# Editing a minibinder against mouse pregnancy-specific glycoprotein 22

A glutamine, able to both donate and accept hydrogen bonds, sits on a loop at this site on the Ig-like V-type domain of mouse pregnancy-specific glycoprotein 22. The neighbouring strands present a mixture of nonpolar and polar side chains.

Target sequence: PVPPHAAEGERVLLQVHNLPEDVQTFLWYKGVYSTQSFKITEYSIVTESLINGYAHSGREILFINGSLLLQDVTEKDSGFYTLVTIDSNVKVETAHVQVNV

Starting binder, 94 residues: GLRELLRILRRALRLIARADKQDEYDPEAAQELVNLLKQAIRAARGSPDYEDRLRKMLRAVEEMVEAGNLVILSGVYGFIEALRREVEREIRSN

Computed backbone of the complex, before any changes:
């Protein structure tokens, strides 16, 4: 299966569709909550800066369009992931993606 | 003025950087950021573009505090840093 289902060792691309065209910041979290300890990574288009959070495992790649690639997934990677976006008006949106490994 | 605004923006950036190192929700840091943004808006009087951007940031932080979702503090960092760069550039131009 393709996302949301993947075999161990595969790559999984997490995408959220219908994102605003003027998104300026992407923040990915492991889980359904966007707490600091679960932040995987953050990219700001405004400052062109990438910041990895406490939950960053070294197996994640964040693309400029906001997609998150998980590499070499295991059962521990299963569950929800949360994307928080901030647009040019500093409006915050939250979306969830489920991954099954 | 712009120099005061610059000082406040730098304080806000340091505040967020410290909060990002902690594992726990810190409502005191969130409230301090709200207070700094209010101070920054006052310091930005006479600069409508800066003032407008700061009010949007303040609205966003206040909404997140009210909702109990404080992770967004790091999310506004980029907007504050961009503004700091512009303010510093304007000061150097004068």
């Amino acid at each position: 299966p393709v996302p949301p289902h993947a075999a161990e060792g595969e790559r999984v691309l997490l995408q959220v569709h219908n994102l605003p065209e003027d998104v300026q910041t992407f923040l990915w979290y492991k889980g359904v909550y966007s707490t600091q300890s679960f932040k995987i990574t953050e990219y700001s288009i405004v400052t062109e800066s990438l910041i990895n959070g406490y939950a960053h495992s070294g197996r994640e790649i964040l693309f400029i369009n906001g997609s998150l690639l998980l590499q070499d997934v295991t059962e521990k990677d299963s569950g929800f992931y949360t994307l928080v976006t901030i647009d040019s008006n500093v409006k915050v949106e939250t979306a969830h993606v489920q991954v099954n490994v | 003025g712009l120099r005061e605004l610059l000082r406040i923006l730098r304080r806000a950036l340091r505040l967020i950087a410290r909060a990002d190192k902690q594992d726990e929700y810190d409502p005191e840091a969130a409230q301090e950021l709200v207070n700094l943004l209010k101070q920054a808006i006052r310091a930005a009087r006479g600069s409508p573009d800066y003032e407008d951007r700061l009010r949007k940031m303040l609205r966003a932080v206040e909404e997140m505090v009210e909702a109990g979702n404080l992770v967004i503090l790091s999310g506004v960092y980029g907007f504050i840093e961009a503004l700091r760069r512009e303010v510093e550039r304007e000061i150097r131009s004068n």

At the start, the binder's helices 3 and 4 meet the strands, while the end of helix 1 reaches target Gln36 and Tyr54. Every structure and effect described here comes from computation, not measurement. Each step edits the binder and is compared with the running best.

## Leucine 83 to alanine

Which way does predicted binding move with leucine 83 to alanine? It stays about flat, so the start remains the running best. Neither side chain at this helix 4 position keeps a lasting contact with the target.

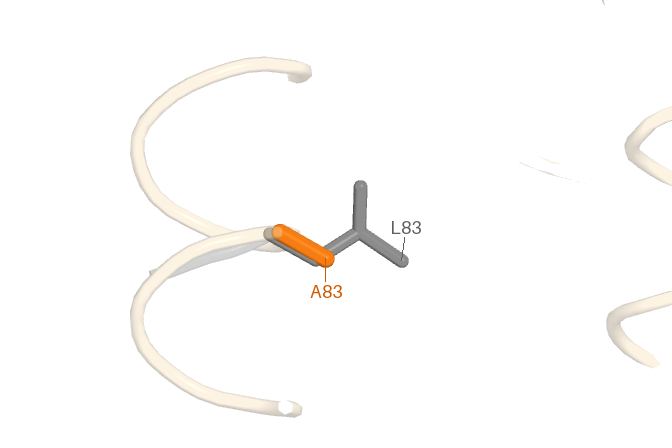
Leucine 83 to alanine, with the old side chain gray and the new one orange; target residues, blue in other close-ups, are too distant to appear. These views use one predicted model apiece and draw its polar contacts as dashes; the discussion ignores those that don't recur across predictions.

## Glycine 78 to histidine

Does glycine 78 to histidine favour binding or disfavour it? It is predicted to favour it, and the edit is kept. On helix 4, glycine only grazes target Ser44, Val46 and Thr47. Histidine rests against Ser44 and Thr47 and hydrogen-bonds to target Glu42 and Thr47, so its polar ring seems to suit this patch.

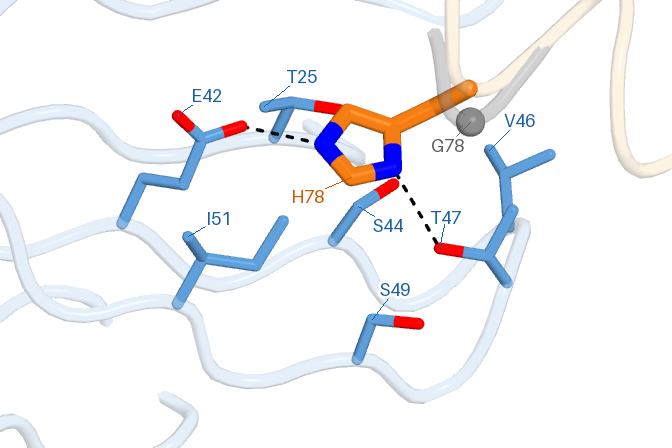
Glycine 78 to histidine, beside target Glu42, Ser44 and Thr47.

## Isoleucine 72 to methionine

Does isoleucine 72 to methionine mature affinity? No, computed affinity is about level, and isoleucine stays. Both side chains reach from helix 4 to target Val92, trading one nonpolar contact for a similar one.

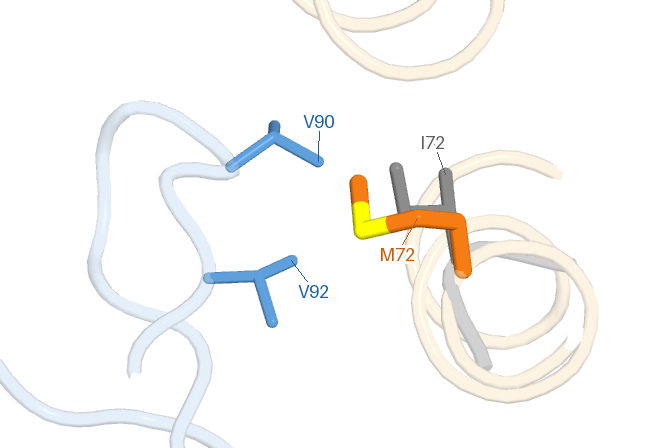
Isoleucine 72 to methionine, near target Val90 and Val92.

## Arginine 59 to lysine

Does arginine 59 to lysine look like a gain or a loss? The prediction is a wash, and arginine stays. Its hydrogen bond from helix 3 to the backbone of target Asn89 disappears with lysine, which suggests that the bond contributes little.

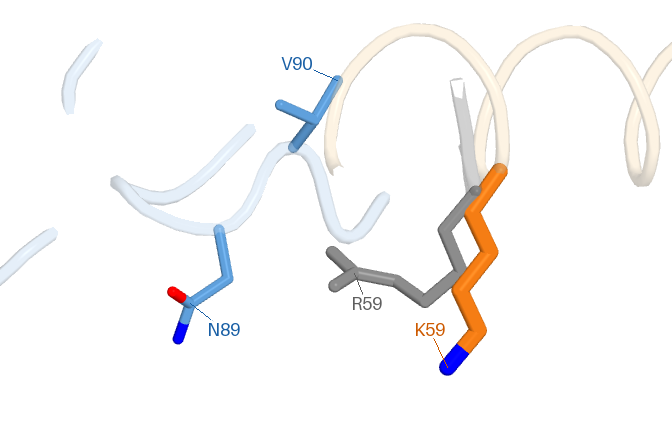
Arginine 59 to lysine, near target Asn89 and Val90.

## Histidine 78 to leucine

Is histidine 78 to leucine positive, negative or null for affinity? Strongly negative, as modelled, so histidine stays. Leucine cannot supply the side-chain hydrogen bonds to target Glu42 and Thr47. However, this variant cannot be placed reliably on the target, so its contacts offer no explanation.

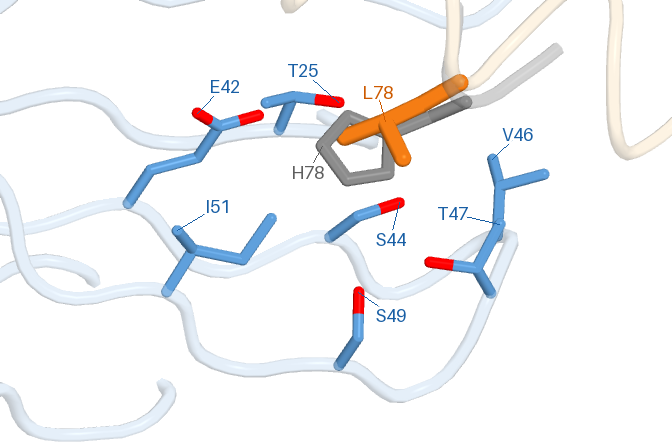
Histidine 78 to leucine, with target Glu42, Ser44 and Thr47.

## Serine 74 to histidine

Would serine 74 to histidine be a gain or a loss for binding? Neither is predicted, and serine stays. On helix 4, serine skims target Leu27, Gln36, Lys39 and Glu42. Histidine settles against Leu27 without evident benefit.

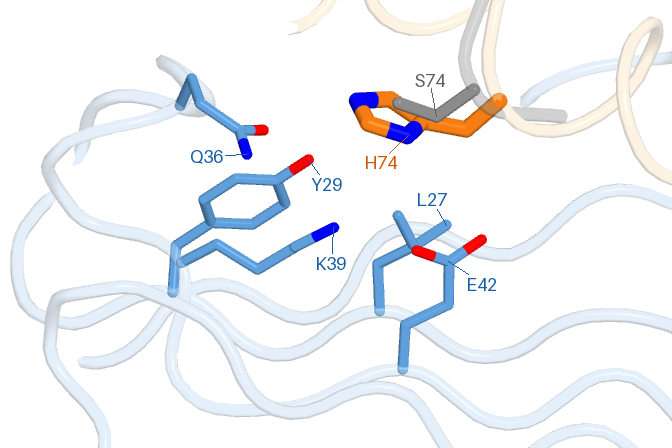
Serine 74 to histidine, among target Leu27, Gln36, Lys39 and Glu42.

## Aspartate 23 to isoleucine and valine 71 to serine

Where does binding go with aspartate 23 to isoleucine plus valine 71 to serine? Upward, in the prediction, and both are carried forward. In the loop after helix 1, aspartate's hydrogen bonds to target Gln36 and Ser37 give way to isoleucine lying against target Tyr54. On helix 4, valine touches target Ser34 and Val84, whereas serine bonds to the Ser34 backbone and nestles against target Thr35 and Gln36. A nonpolar group beside an aromatic ring and a hydroxyl beside a polar loop are both plausible matches, but their effects cannot be separated.

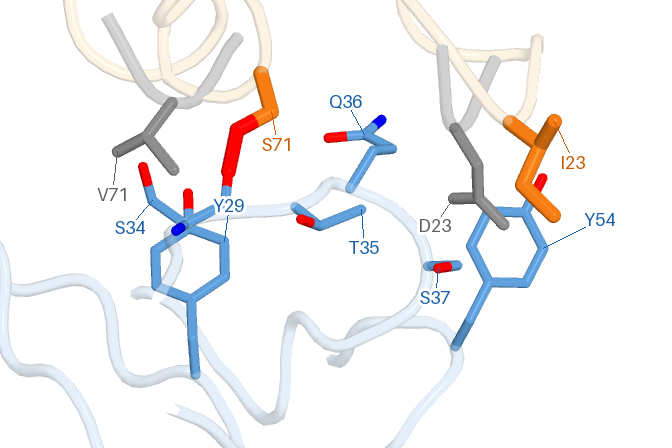
Aspartate 23 to isoleucine and valine 71 to serine, with the old binder laid onto the new pose, near target Ser34, Gln36 and Tyr54.

## Tyrosine 25 to glutamate

Does tyrosine 25 to glutamate favour or disfavour binding? It favours modelled binding and joins the running best. Both residues lean from the binder's loop onto target Gln36, but glutamate also hydrogen-bonds to its backbone. Further bonds link the binder's Glu24 backbone, Ser71 and Gly75 backbone to target Gln36, Tyr29 and Glu42 respectively, so the benefit may be spread across a network.

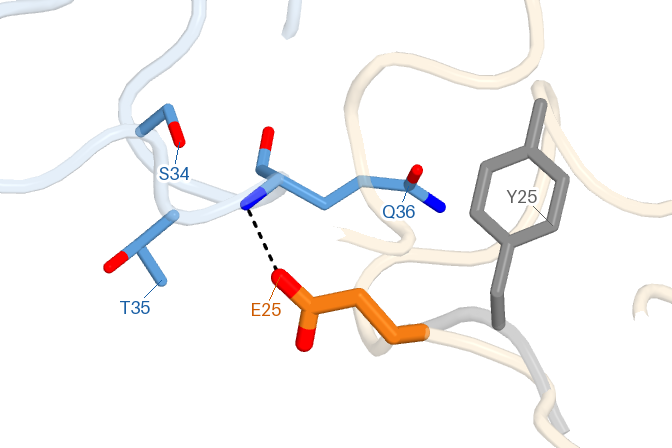
Tyrosine 25 to glutamate, beside target Ser34, Thr35 and Gln36.

## Leucine 70 to glutamine and isoleucine 72 to phenylalanine

Do leucine 70 to glutamine and isoleucine 72 to phenylalanine mature affinity? No, they erode predicted affinity and are dropped. Binder position 70 loses its faint touch on target Gln36. Phenylalanine keeps target Val84 and Val92 but exchanges Tyr29 for Leu27 and Ser34. Binder Glu24 and Glu25 also let go of Gln36, a possible cost that cannot be pinned on either edit.

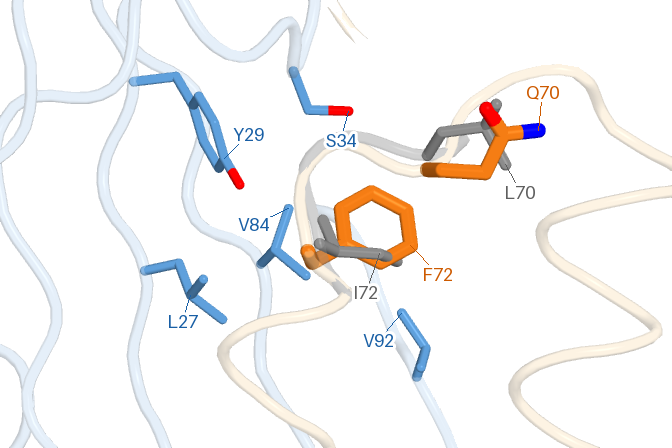
Leucine 70 to glutamine and isoleucine 72 to phenylalanine, with target Leu27, Tyr29, Val84 and Val92.

## Isoleucine 23 to aspartate and serine 74 to alanine

Do isoleucine 23 to aspartate and serine 74 to alanine seem a gain or a loss? A large predicted loss, and neither is kept. Aspartate gives up isoleucine's fit against target Ser37 and Tyr54, while alanine lacks the hydroxyl that bonds to target Lys39 and Glu42. The backbones of binder Ala19, Gln22 and Glu24 also release target Gln36. Either edit could contribute.

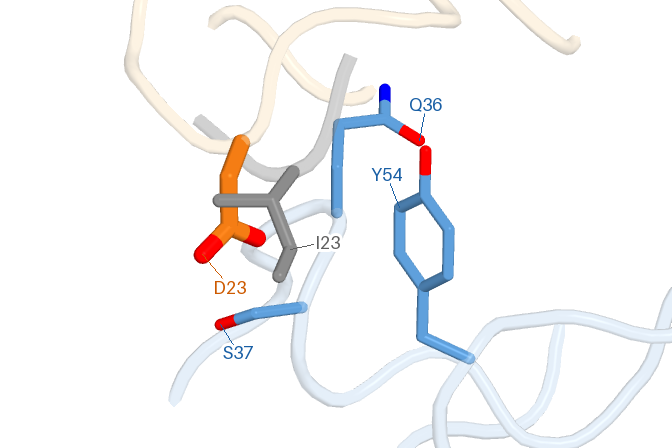
Isoleucine 23 to aspartate, near target Gln36, Ser37 and Tyr54.

## Isoleucine 72 to methionine, beside serine 71

How does isoleucine 72 to methionine rate now: positive, negative or null? Null for expected affinity, so isoleucine stays. It touches target Tyr29, Val84 and Val92, while methionine keeps only Val84, which apparently suffices in this setting.

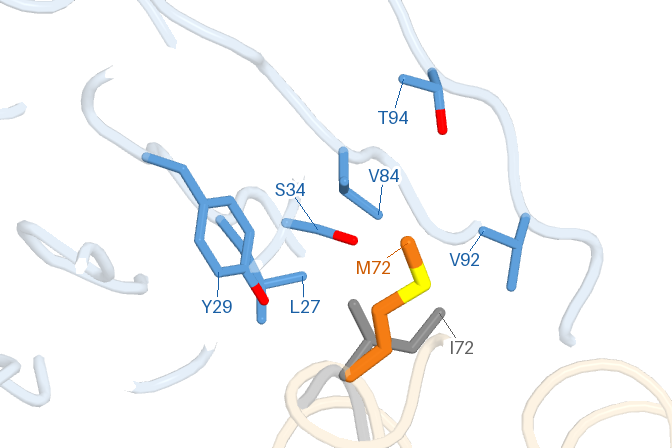
Isoleucine 72 to methionine, with target Tyr29, Val84 and Val92.

## Aspartate 20 to tyrosine

Would aspartate 20 to tyrosine be a gain or a loss? A loss in computed binding, and aspartate stays. Its salt bridge from helix 1 to target Lys39 vanishes. Tyrosine instead lies against target Gln36 and bonds to it through the backbone, while binder Ala19, Gln22 and Glu24 lose their bonds there. Both the missing charge and the added bulk may matter.

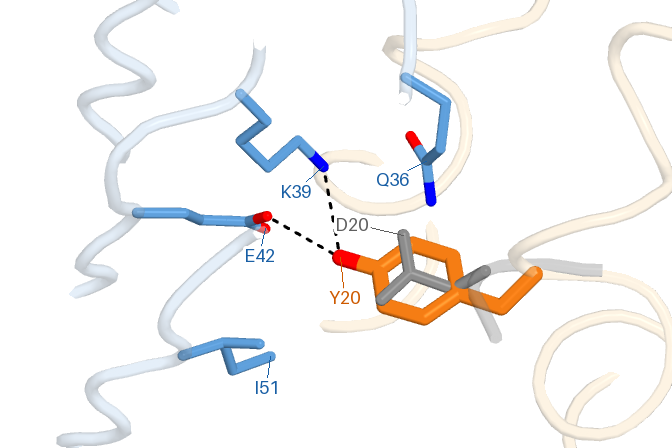
Aspartate 20 to tyrosine, near target Gln36, Lys39 and Glu42.

## Isoleucine 72 to valine

Which way does binding move with isoleucine 72 to valine? Hardly at all, by prediction, and the running best stands. The shorter side chain loses target Tyr29 and Val92 but retains Val84, so a little less nonpolar bulk seems tolerable.

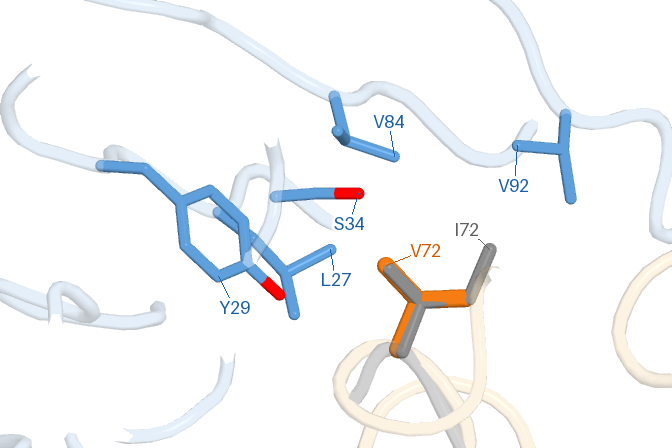
Isoleucine 72 to valine, with target Tyr29, Val84 and Val92.

## Histidine 78 to glycine

Does histidine 78 to glycine favour binding or disfavour it? It favours predicted binding, and glycine is restored. Histidine's hydrogen bonds to target Glu42, Thr47 and Ser49 go, leaving only glancing contact. Meanwhile, the backbone of binder Gly75 bonds to target Thr25, and binder Phe79 reaches target Ser88. Since the opposite edit helps earlier, the preference seems to depend on the rest of the binder, perhaps through how helix 4 sits.

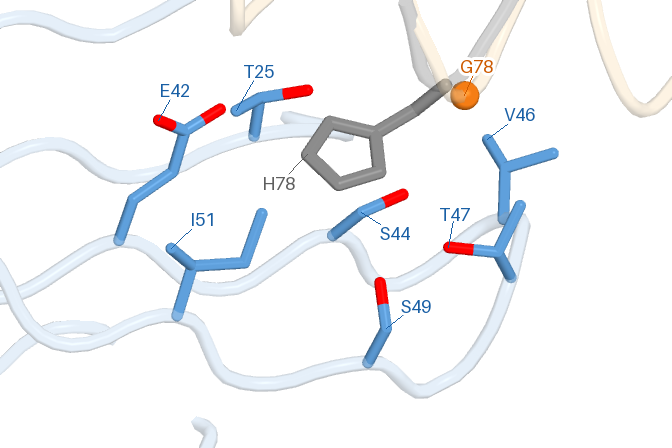
Histidine 78 to glycine, beside target Thr25, Glu42, Thr47 and Ser49.

## Glutamine 22 to glutamate and serine 71 to proline

Are glutamine 22 to glutamate and serine 71 to proline affinity-maturing? No, modelled affinity falls, and both are set aside. Binder position 22 keeps its backbone bond to target Gln36. Proline bonds to target Tyr29 through its backbone but loses serine's bonds to target Ser34 and Lys39, and binder Ala19 and Glu25 detach from Gln36. A thinner polar network may explain the pair's result.

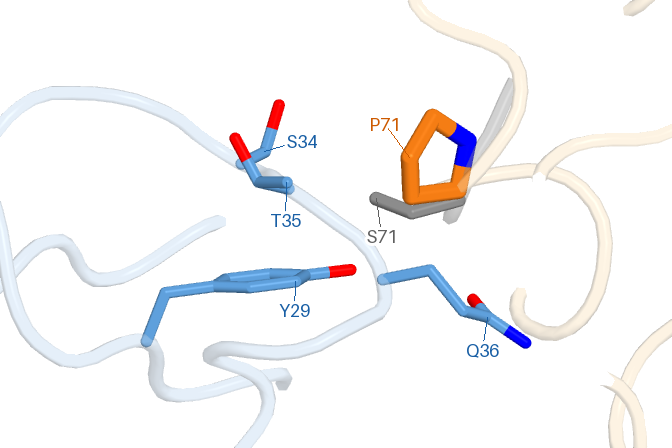
Serine 71 to proline, beside target Tyr29, Ser34, Thr35 and Gln36.

## Glycine 75 to methionine

Does glycine 75 to methionine appear to be a gain or a loss? A large loss is predicted, and glycine stays. Its backbone bonds from helix 4 to target Thr25 and Glu42 are replaced by methionine's contacts with target Val84 and Ile86. The binder shifts, and its Asp20 loses the salt bridge to target Lys39. There is probably no room for a long side chain in the original fit.

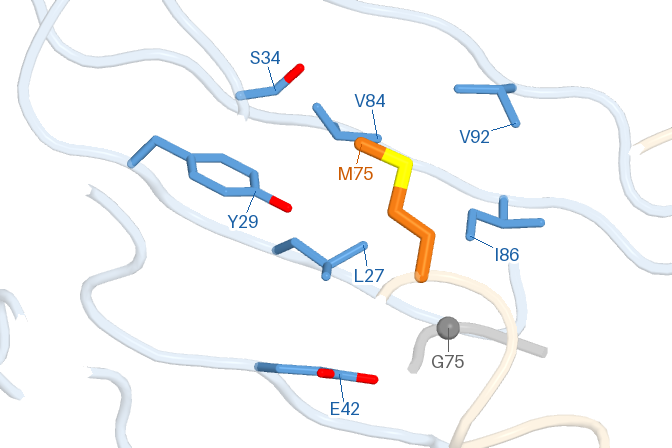
Glycine 75 to methionine, with target Glu42, Val84 and Ile86.

## Isoleucine 72 to methionine, with glycine 78

With binder Gly78 restored, is isoleucine 72 to methionine positive, negative or null? Negative for predicted affinity, so isoleucine stays. It now spans target Leu27, Tyr29, Val84 and Val92, while methionine holds only Val84. Backbone bonds from binder Ala19 and Gln22 to target Gln36, and from binder Lys21 to target Tyr54, also go. This arrangement may be less forgiving than those that tolerate methionine.

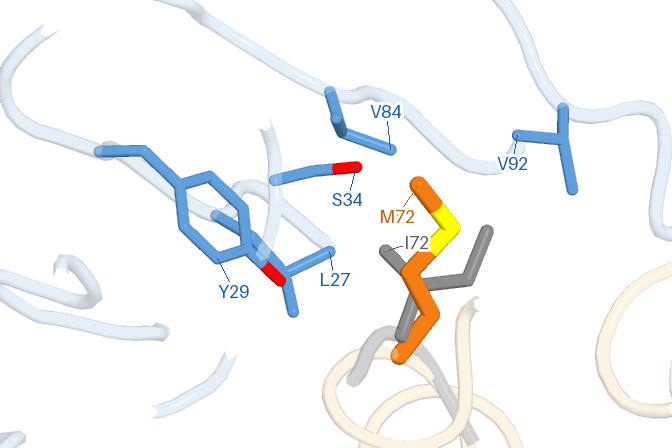
Isoleucine 72 to methionine, among target Leu27, Tyr29, Val84 and Val92.

## Methionine 57 to isoleucine and serine 74 to alanine

Would methionine 57 to isoleucine with serine 74 to alanine be a gain or a loss? A gain in computed binding, and both are kept. Position 57, on helix 3, only brushes target Val90 either way. Alanine forfeits serine's bonds to target Lys39 and Glu42, while binder Ser71 trades bonds to target Ser34 and Lys39 for one to Gln36. These contacts do not explain the gain, and neither edit is tested alone.

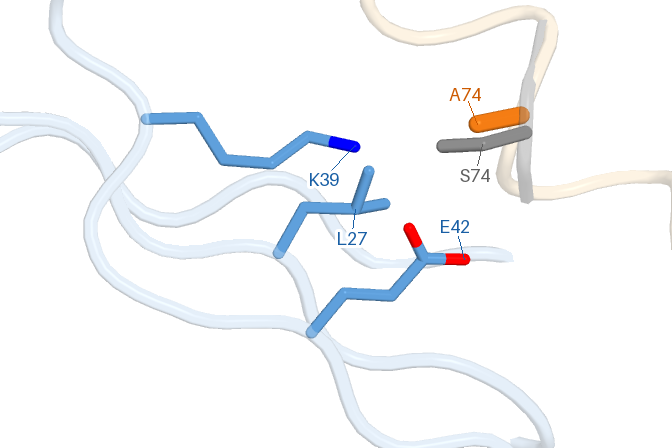
Serine 74 to alanine, near target Leu27, Lys39 and Glu42.

## The overall best design

Final sequence: GLRELLRILRRALRLIARADKQIEEDPEAAQELVNLLKQAIRAARGSPDYEDRLRKILRAVEEMVEAGNLSILAGVYGFIEALRREVEREIRSN

This design is predicted to bind far better than the start, with a confidently modelled interface. It carries aspartate 23 to isoleucine, tyrosine 25 to glutamate, methionine 57 to isoleucine, valine 71 to serine and serine 74 to alanine.

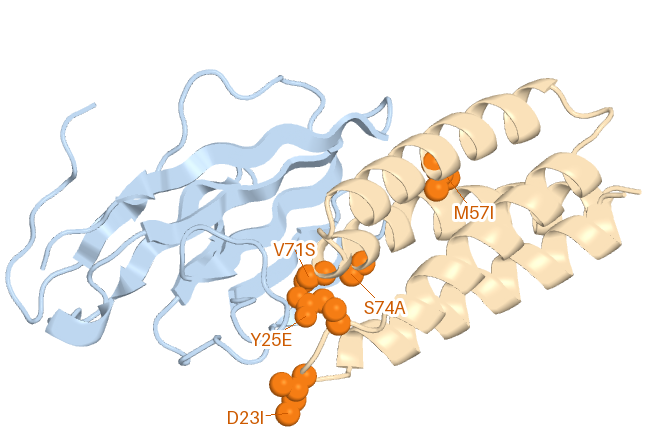
The whole final complex, with the target pale blue, the binder pale orange and the side chains that differ from the start as orange spheres.

## What this target wants from a binder

The predictions favour a binder that surrounds target Gln36 with hydrogen bonds, here from the backbones of Ala19, Gln22 and Glu24 and the side chains of Glu25 and Ser71. Several poorer variants lose part of this network. Nearby, the favoured binder sets acidic Asp20 against target Lys39 and nonpolar Ile23 against target Tyr54, although Ile23 and Ser71 are only tested in paired edits.

Across the strands, the predictions favour a branched nonpolar residue at binder position 72, facing target Tyr29 and Val84, and glycine at 75. Glycine also beats histidine at 78 once Ile23, Glu25 and Ser71 are present. Binder Phe79 covers target Gln24, Ile86, Ser88 and Val90, and binder Lys56, Ala60 and Glu81 add contacts, but these positions are never varied.

The predictions disfavour methionine at binder position 75, leucine at 78, tyrosine at 20 and, in the later setting, methionine at 72. They also caution against judging an edit by its own contacts, since a side chain can gain locally while the wider interface loses.